A serine at the start of a helix, with both its hydroxyl and its backbone open to hydrogen bonding, marks this site on a STAS domain-containing protein from Crossiella. Beside it lies a nonpolar patch bordered by charged residues.

Target sequence: MNSATPQDHTPTAAGAAPMTVTVVSHPEGVVLTLVGEVDMLTTPDLRKTLKEVLSTEPPVIVLDLTEVDFFGSSGLAALAETHQQAGRTDLRVVTTSAAVLRPLHVTALDRLIGVFPTVTAALEAPV

Starting minibinder, 76 residues: SEEDEDTEILLEILREFLEEKNPEDLVYLVSFVVKNYPLSKEILKRIIEIVKESDDEELVKKMIKLLEPKLEEMEQ

A model of the two together, with the target as the first chain:
Amino acid sequence: MNSATPQDHTPTAAGAAPMTVTVVSHPEGVVLTLVGEVDMLTTPDLRKTLKEVLSTEPPVIVLDLTEVDFFGSSGLAALAETHQQAGRTDLRVVTTSAAVLRPLHVTALDRLIGVFPTVTAALEAPV
Amino acid sequence: SEEDEDTEILLEILREFLEEKNPEDLVYLVSFVVKNYPLSKEILKRIIEIVKESDDEELVKKMIKLLEPKLEEMEQ
């Protein structure tokens, strides 16, 4: 009889996170890949990651939104803030989804932030 | 025209963003848009009308303070 010891529960990874951010370095720049929804609940993590990557002063940041299903005002504000804080870093977005393209177009953010159909195109584009 | 279609999409998206209950990001985003995208007097009036539909009185006050000076500029 020896199972009275308290134990920390191992977190179960079976539950999906509402949004995930993956960061991969390339010779041309840094690619952030997002999966899920970008809203008021998930954007704080995106902002934190963008700020951390910006601090390394890469020539290019590619934000890959290909797997993003929702992109609300929080996401747009984060992009606008990042663009204004970018210094010499060029912020680029990858998406083909109308759910992301339409808000970018009507806010004119797509005139300030390059939008590309693929990560390869975004990494190869000249500065 | 393409500009008229963009206007209707902008106004629809504004209504959606007002429902997100995220006033600080919305105020920032609208400030960014009015600074960087030349809006007509008519579009500004329509934006103000839509903002006034919100029951968030503090958001409405902040947005009107942002938008009305821009409208006054265009009357000169």
């Amino acid at each position: 009889m020896n199972s009275a010891t308290p134990q920390d529960h191992t977190p179960t990874a079976a539950g999906a996170a509402p949004m995930t951010v993956t960061v991969v370095s390339h010779p041309e720049g840094v690619v952030l890949t997002l999966v899920g929804e970008v809203d008021m609940l998930t954007t704080p993590d995106l902002r934190k990651t963008l700020k951390e990557v910006l601090s390394t002063e890469p020539p290019v940041i590619v934000l890959d939104l290909t797997e993003v299903d929702f992109f609300g005002s929080s996401g747009l504000a984060a992009l606008a803030e990042t663009h204004q804080q970018a210094g010499r870093t060029d912020l680029r977005v990858v998406t083909t989804s109308a759910a992301v393209l339409r808000p970018l177009h009507v806010t004119a953010l797509d005139r300030l932030i390059g939008v590309f159909p693929t990560v390869t195109a975004a990494l190869e584009a000249p500065v | 025209s393409e500009e008229d279609e963009d206007t209707e999409i902008l106004l629809e998206i504004l209504r959606e963003f007002l429902e997100e209950k995220n006033p600080e990001d919305l105020v920032y985003l609208v400030s960014f848009v009015v600074k960087n995208y030349p809006l007509s007097k008519e579009i500004l009036k329509r934006i103000i009308e839509i903002v006034k539909e919100s029951d968030d009185e503090e958001l409405v006050k902040k947005m009107i303070k942002l938008l009305e000076p821009k409208l006054e500029e265009m009357e000169q």

All structures and binding outcomes here are computed predictions, and none comes from an experiment.

Initially, the binder's first helix runs from the target's His105 and Val106 to that serine, Ser73, while its second helix lies across the target's Ala77, Ala80 and Leu109. Each variant is built on the best design so far, the incumbent, and compared with it.

Q: Does E20R give the binder better predicted affinity than the incumbent has?

A: No, far poorer. In the first helix, binder Glu20 hydrogen-bonds to the side chain and backbone of target Ser73. With arginine, no reliable binding arrangement emerges, probably because a long, positive donor cannot replace a carboxylate acceptor.

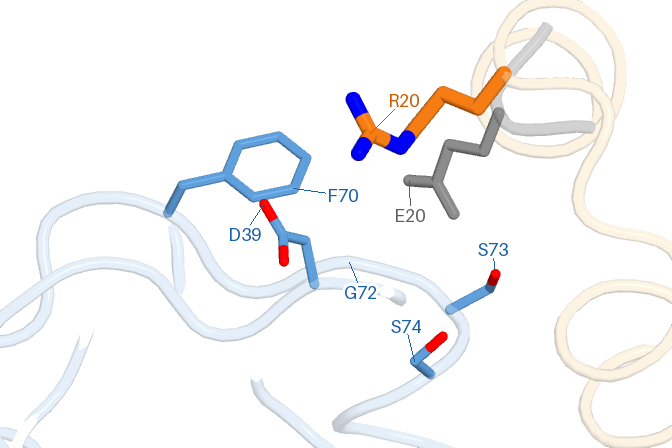
E20R is overlaid on the earlier pose, with the old side chain gray, the new one orange and target residues, including Ser73 and Ser74, blue. Dashes in these pictures mark polar contacts in a single prediction; a bond that most other predictions lack is treated as absent in the text.

Q: What is the predicted effect of Y28I on binding?

A: Unfavourable: binding suffers. In the second helix, binder Tyr28 rests against target Ala77, Ala80 and Glu81. The smaller isoleucine misses Ala80, and the first helix sheds some contacts, losses that seem to outweigh gains elsewhere.

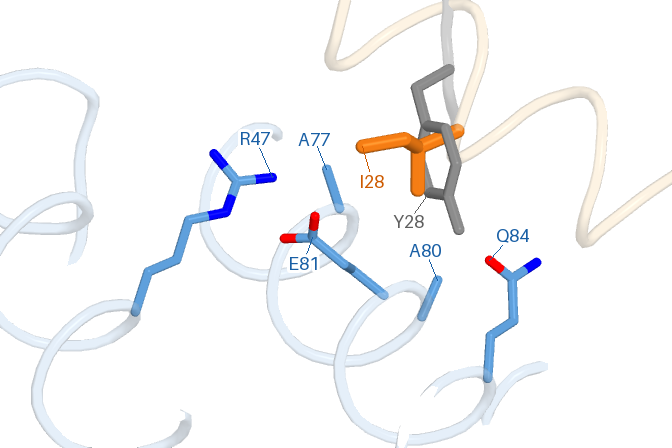
Y28I is shown with target Ala77, Ala80 and Glu81.

Q: Do I13V and L29N together improve modelled binding?

A: No, they make it much worse. Binder Ile13 touches target Arg102 and Pro103, and binder Leu29 meets target Ser73 and Leu76. The variant has no dependable fit. Shortening one nonpolar side chain and making the other polar may weaken the interface's core, though either could be responsible.

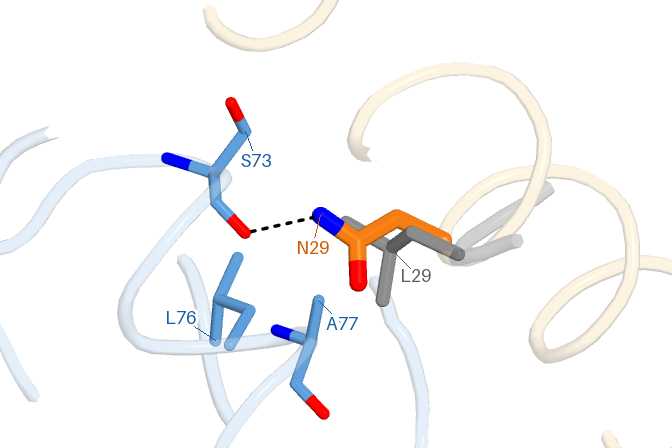
L29N appears beside target Ser73, Leu76 and Ala77.

Q: After D25K, how well is the binder expected to bind?

A: Probably far less well than before. Binder Asp25, in the second helix, forms a salt bridge with target Arg47 and a hydrogen bond with Ser74. Lysine would face that arginine with a like charge, which may explain why no convincing complex forms.

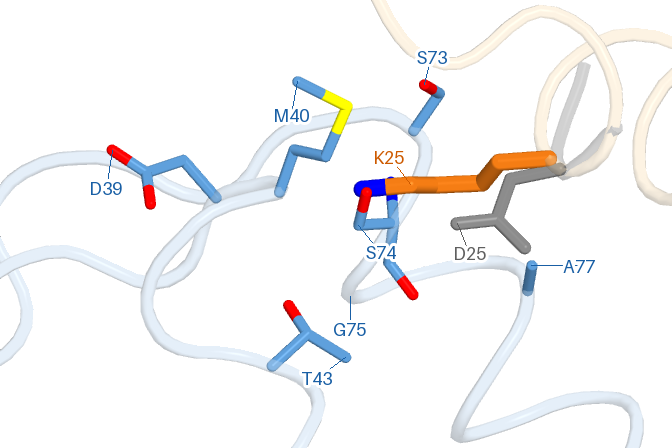
D25K is overlaid on the earlier pose near target Met40, Ser74 and Ala77.

Q: Is predicted binding impaired by D25S?

A: Yes, it is impaired. Serine only grazes target Ala77, giving up the bonds to Arg47 and Ser74, and binder Asn22 also loses its bond to Ser74. A neutral residue costs less than lysine, suggesting that negative charge matters here.

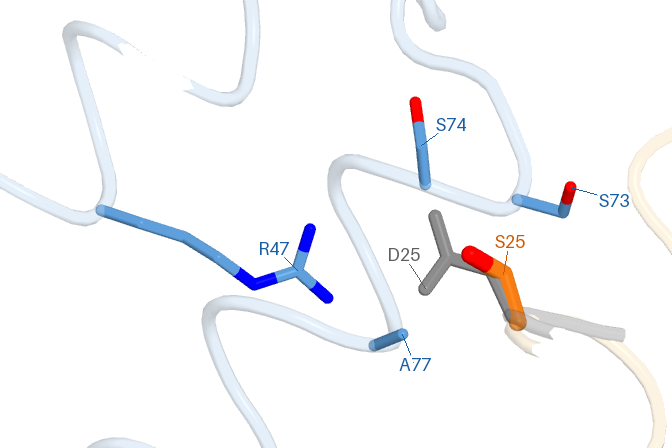
D25S is shown with target Arg47, Ser74 and Ala77.

Q: Does I9E improve computed binding, or is it a liability?

A: It improves binding. Binder Ile9, in the first helix, leans on target Val106. Glutamate keeps that contact and adds a salt bridge to target Arg102, the likely source of the gain, while binder Ile13 also reaches Val106. This variant becomes the incumbent.

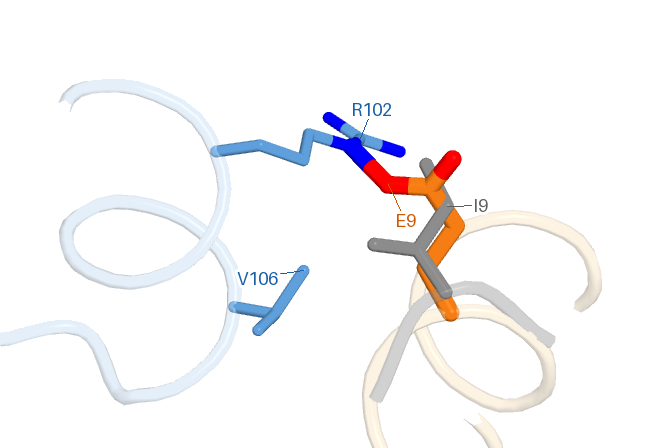
I9E appears beside target Arg102 and Val106.

Q: Does N36H give better predicted affinity than the incumbent has?

A: No, about equal affinity. Binder Asn36, at the end of the second helix, has no lasting target contact at this stage. Histidine merely brushes target Gln84, apparently too lightly to matter, so asparagine stays.

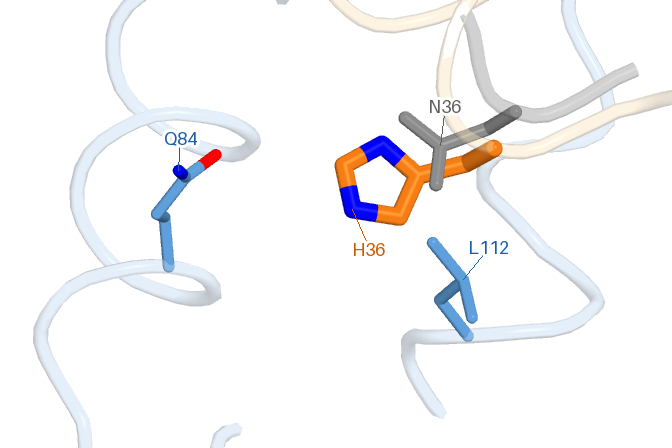
N36H is shown with target Gln84 and Leu112.

Q: What is the modelled effect of F17A combined with F32V?

A: Favourable: binding improves. Binder Phe17 lies against target Gly72, Ser73 and Leu76, whereas alanine makes a backbone hydrogen bond to Ser73. At binder position 32, valine keeps target Leu109 and Leu112 but releases Ala80 and Gln84.

The binder shifts, bringing its Leu10 onto target Thr107 and its Ile13 onto Ser73, while a few other contacts lapse. Removing bulk may let the helices settle better, though neither substitution can be credited alone. Both are carried forward.

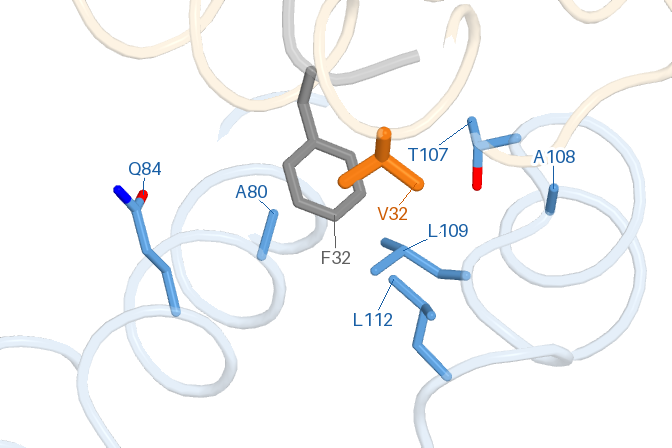
F32V appears among target Ala80, Gln84, Leu109 and Leu112.

Q: Do D6T and E16Q improve predicted binding?

A: No, they are roughly neutral, and neither is kept. Binder Asp6 now has a salt bridge to target Arg102 and a hydrogen bond to His105; threonine instead hydrogen-bonds to Arg102. Binder Glu16 bonds to the backbone of target Ser73, which glutamine only skims. A fresh contact between binder Ile13 and target Val106 may partly compensate.

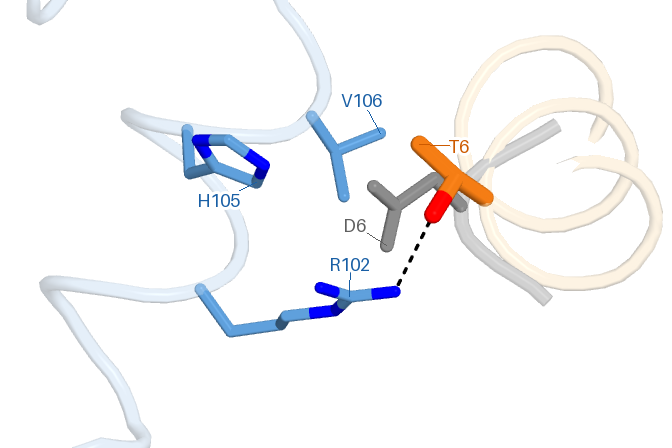
D6T is shown with target Arg102, His105 and Val106.

Q: After L29M, how well is the binder expected to bind?

A: Probably much less well. Methionine touches target Leu76 and Ala77 just as binder Leu29 does, so the contacts do not explain the drop. Leucine's branched shape may fit better than a flexible chain.

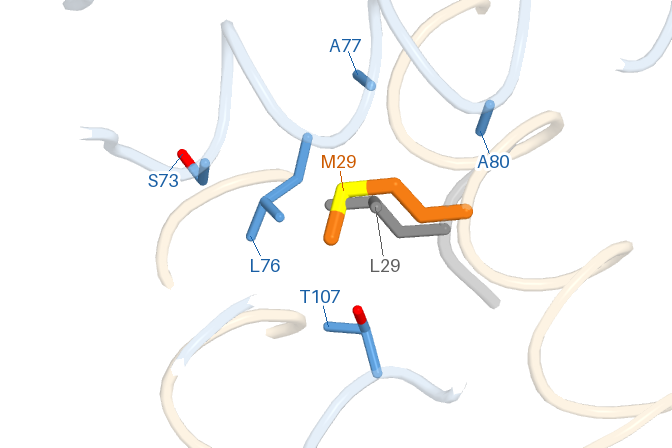
L29M appears beside target Leu76 and Ala77.

Q: Is computed binding impaired by A17R with N36R?

A: Yes, severely, and the binder finds no trustworthy placement. In the incumbent, Ala17 sits close to target Ser73, while Asn36 now touches target Leu112 and has a backbone hydrogen bond with Arg111. Crowding at the first position or charge repulsion at the second could be the cause.

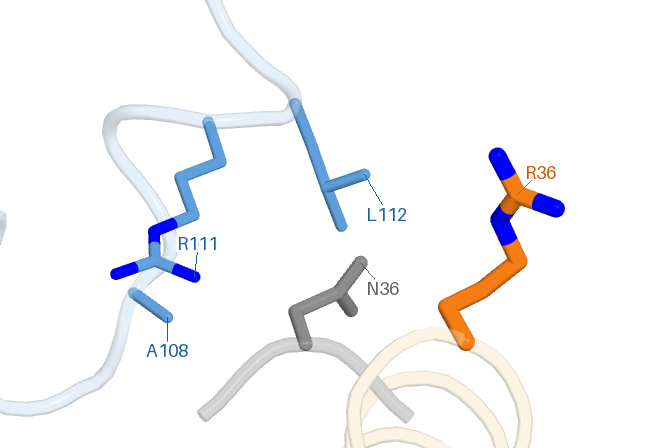
N36R is overlaid on the earlier pose near target Ala108, Arg111 and Leu112.

Q: Does pairing E20D with L29F improve predicted binding, or is it a liability?

A: It is a major liability. Binder Glu20 hydrogen-bonds to target Ser73 and the Ser74 backbone, but the shorter aspartate just rests on Met40. At binder position 29, phenylalanine leaves target Leu76 and Ala77 for Thr107. Lost reach and added bulk may both contribute.

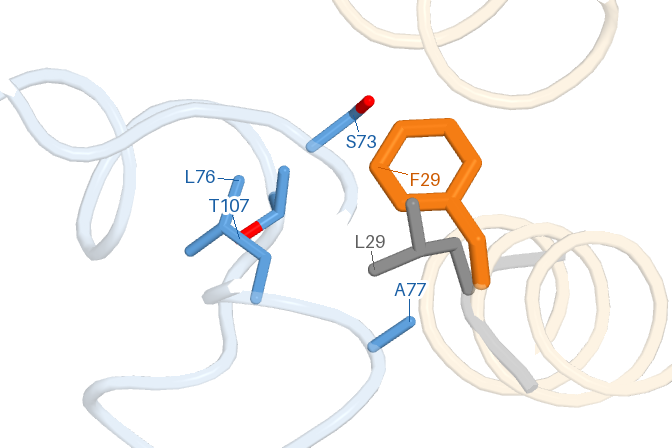
L29F is shown with target Leu76, Ala77 and Thr107.

Q: Do E9W and E16L give better predicted affinity than the incumbent has?

A: No, far poorer, with no well-defined complex. Tryptophan cannot reproduce binder Glu9's salt bridge to target Arg102, nor can leucine accept binder Glu16's hydrogen bond from the Ser73 backbone. Either loss could lie behind the result.

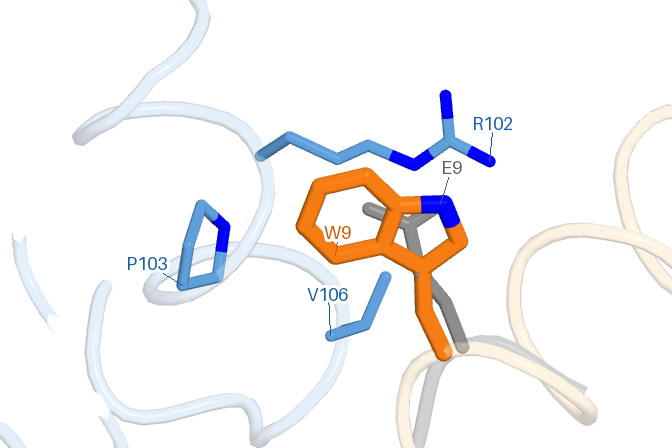
E9W appears beside target Arg102, Pro103 and Val106.

Q: What is the computed effect of Y28I together with Y37A?

A: Favourable: binding improves, and this variant becomes the incumbent. Binder Tyr28 by now reaches only target Glu81 and Gln84, and isoleucine adds Ala77 and Ala80. In the binder loop, Tyr37 lies on target Val106 and Ala108, whereas alanine scarcely meets Ala108 and Arg111.

Y28I alone hurts the starting design, so its value seems to depend on context. The shifted pose, the loop substitution or both could make the difference.

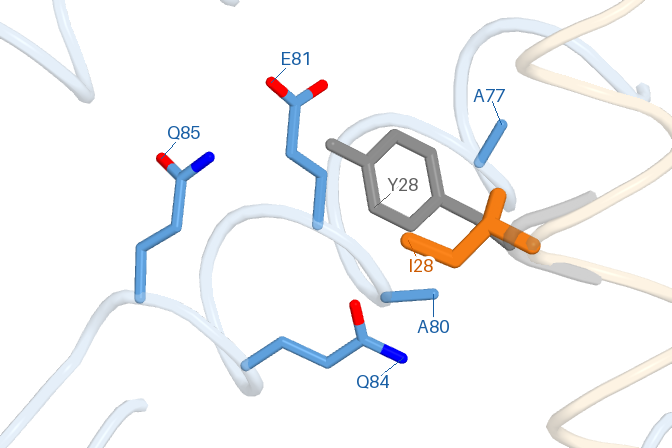
Y28I is shown with target Ala77, Ala80, Glu81 and Gln84.

Q: Do D6E and N36H improve modelled binding?

A: No, they are roughly neutral, and the incumbent stands. Glutamate retains binder Asp6's bonds to target Arg102 and His105. Histidine retains binder Asn36's contacts with target Arg111 and Leu112. Each seems to do its predecessor's job.

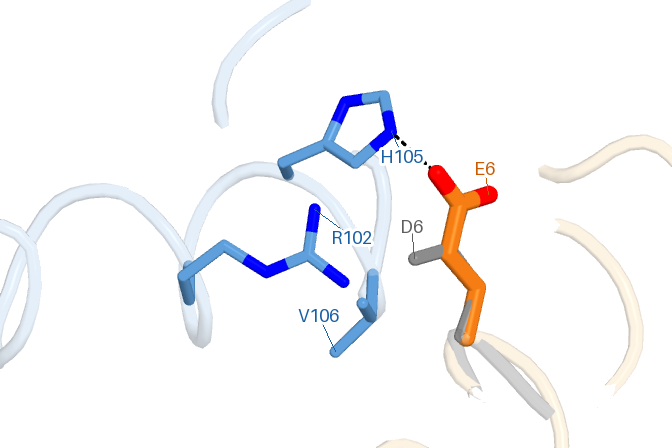
D6E appears beside target Arg102, His105 and Val106.

Q: After I13D and N36M, how well is the binder expected to bind?

A: Probably far less well, and it has no credible docked position. Binder Ile13 nestles among target Ser73, Leu76, Pro103 and Thr107, where burying a charge should be costly. Methionine may also disturb binder Asn36's contacts with target Arg111 and Leu112, so the blame cannot be apportioned.

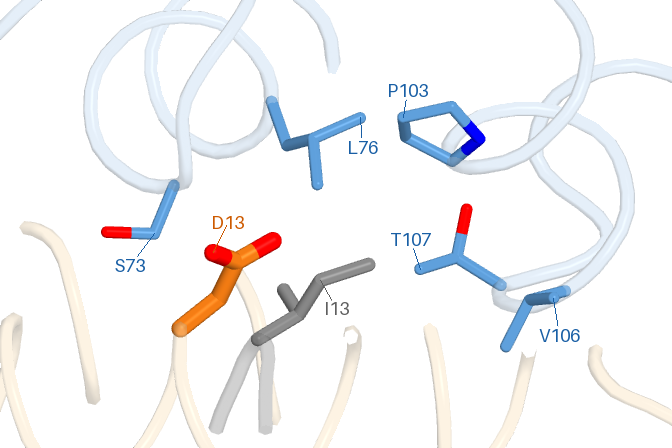
I13D is shown among target Ser73, Leu76, Pro103 and Thr107.

Q: Is predicted binding impaired by E5R with L71I?

A: No, it is preserved, though neither substitution is kept. Binder Glu5, in the first helix, and Leu71, in the fourth, make no persistent target contact. Isoleucine stays uninvolved, and arginine approaches the like charge of target Arg102 at little apparent cost.

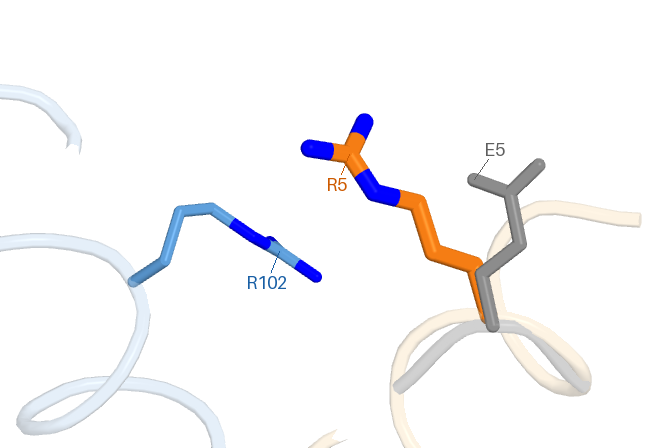
E5R appears near target Arg102.

Q: Does D6E with M74V improve computed binding, or is it a liability?

A: Neither; it is neutral, and the incumbent remains. Glutamate again preserves the bonds to target Arg102 and His105. Binder position 74, in the fourth helix, stays off the interface with either side chain, which may be why little changes.

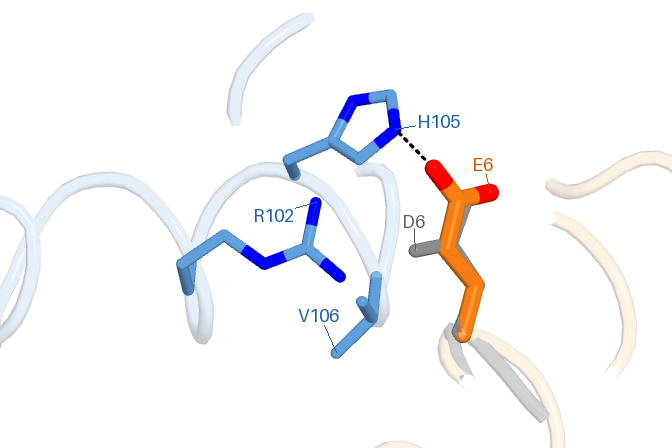
D6E is shown with target Arg102, His105 and Val106.

The best design overall carries I9E, F17A, Y28I, F32V and Y37A, and is predicted to bind far better than the start.

Final sequence: SEEDEDTEELLEILREALEEKNPEDLVILVSVVVKNAPLSKEILKRIIEIVKESDDEELVKKMIKLLEPKLEEMEQ

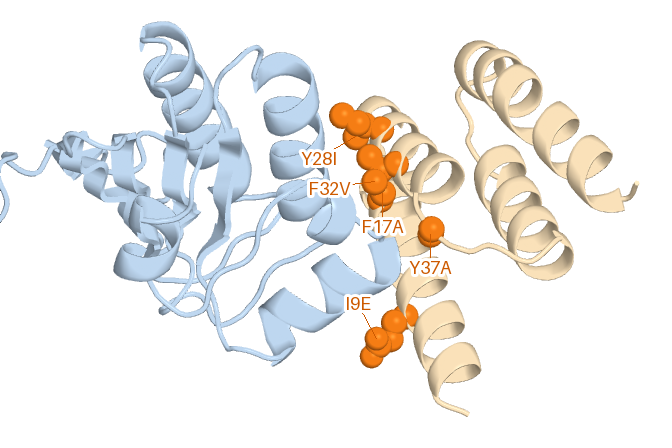
The final complex has the target in pale blue, the binder in pale orange and the changed side chains as orange spheres.

The predictions favour a binder with acidic side chains around a compact nonpolar centre. Binder Glu9 and either aspartate or glutamate at position 6 pair with target Arg102, while binder Asp25 pairs with target Arg47. Binder Glu16 and Glu20 hydrogen-bond to target Ser73, although positions 6 and 16 tolerate neutral polar replacements made together.

In the centre, they favour binder Leu10 and Val33 against target Thr107, Ile13 and Leu29 against target Leu76, and Val32 against target Leu109 and Leu112. Smaller replacements for aromatic residues help as pairs: Ala17 with Val32, then Ile28 with Ala37. At the edge, binder position 36 accepts asparagine or histidine.

The predictions argue against positive charge at binder positions 20 and 25, and against even a mild change to Leu29. On the weaker evidence of paired substitutions, they also disfavour tryptophan at 9, valine or aspartate at 13, leucine at 16, arginine at 17, aspartate at 20, and arginine or methionine at 36.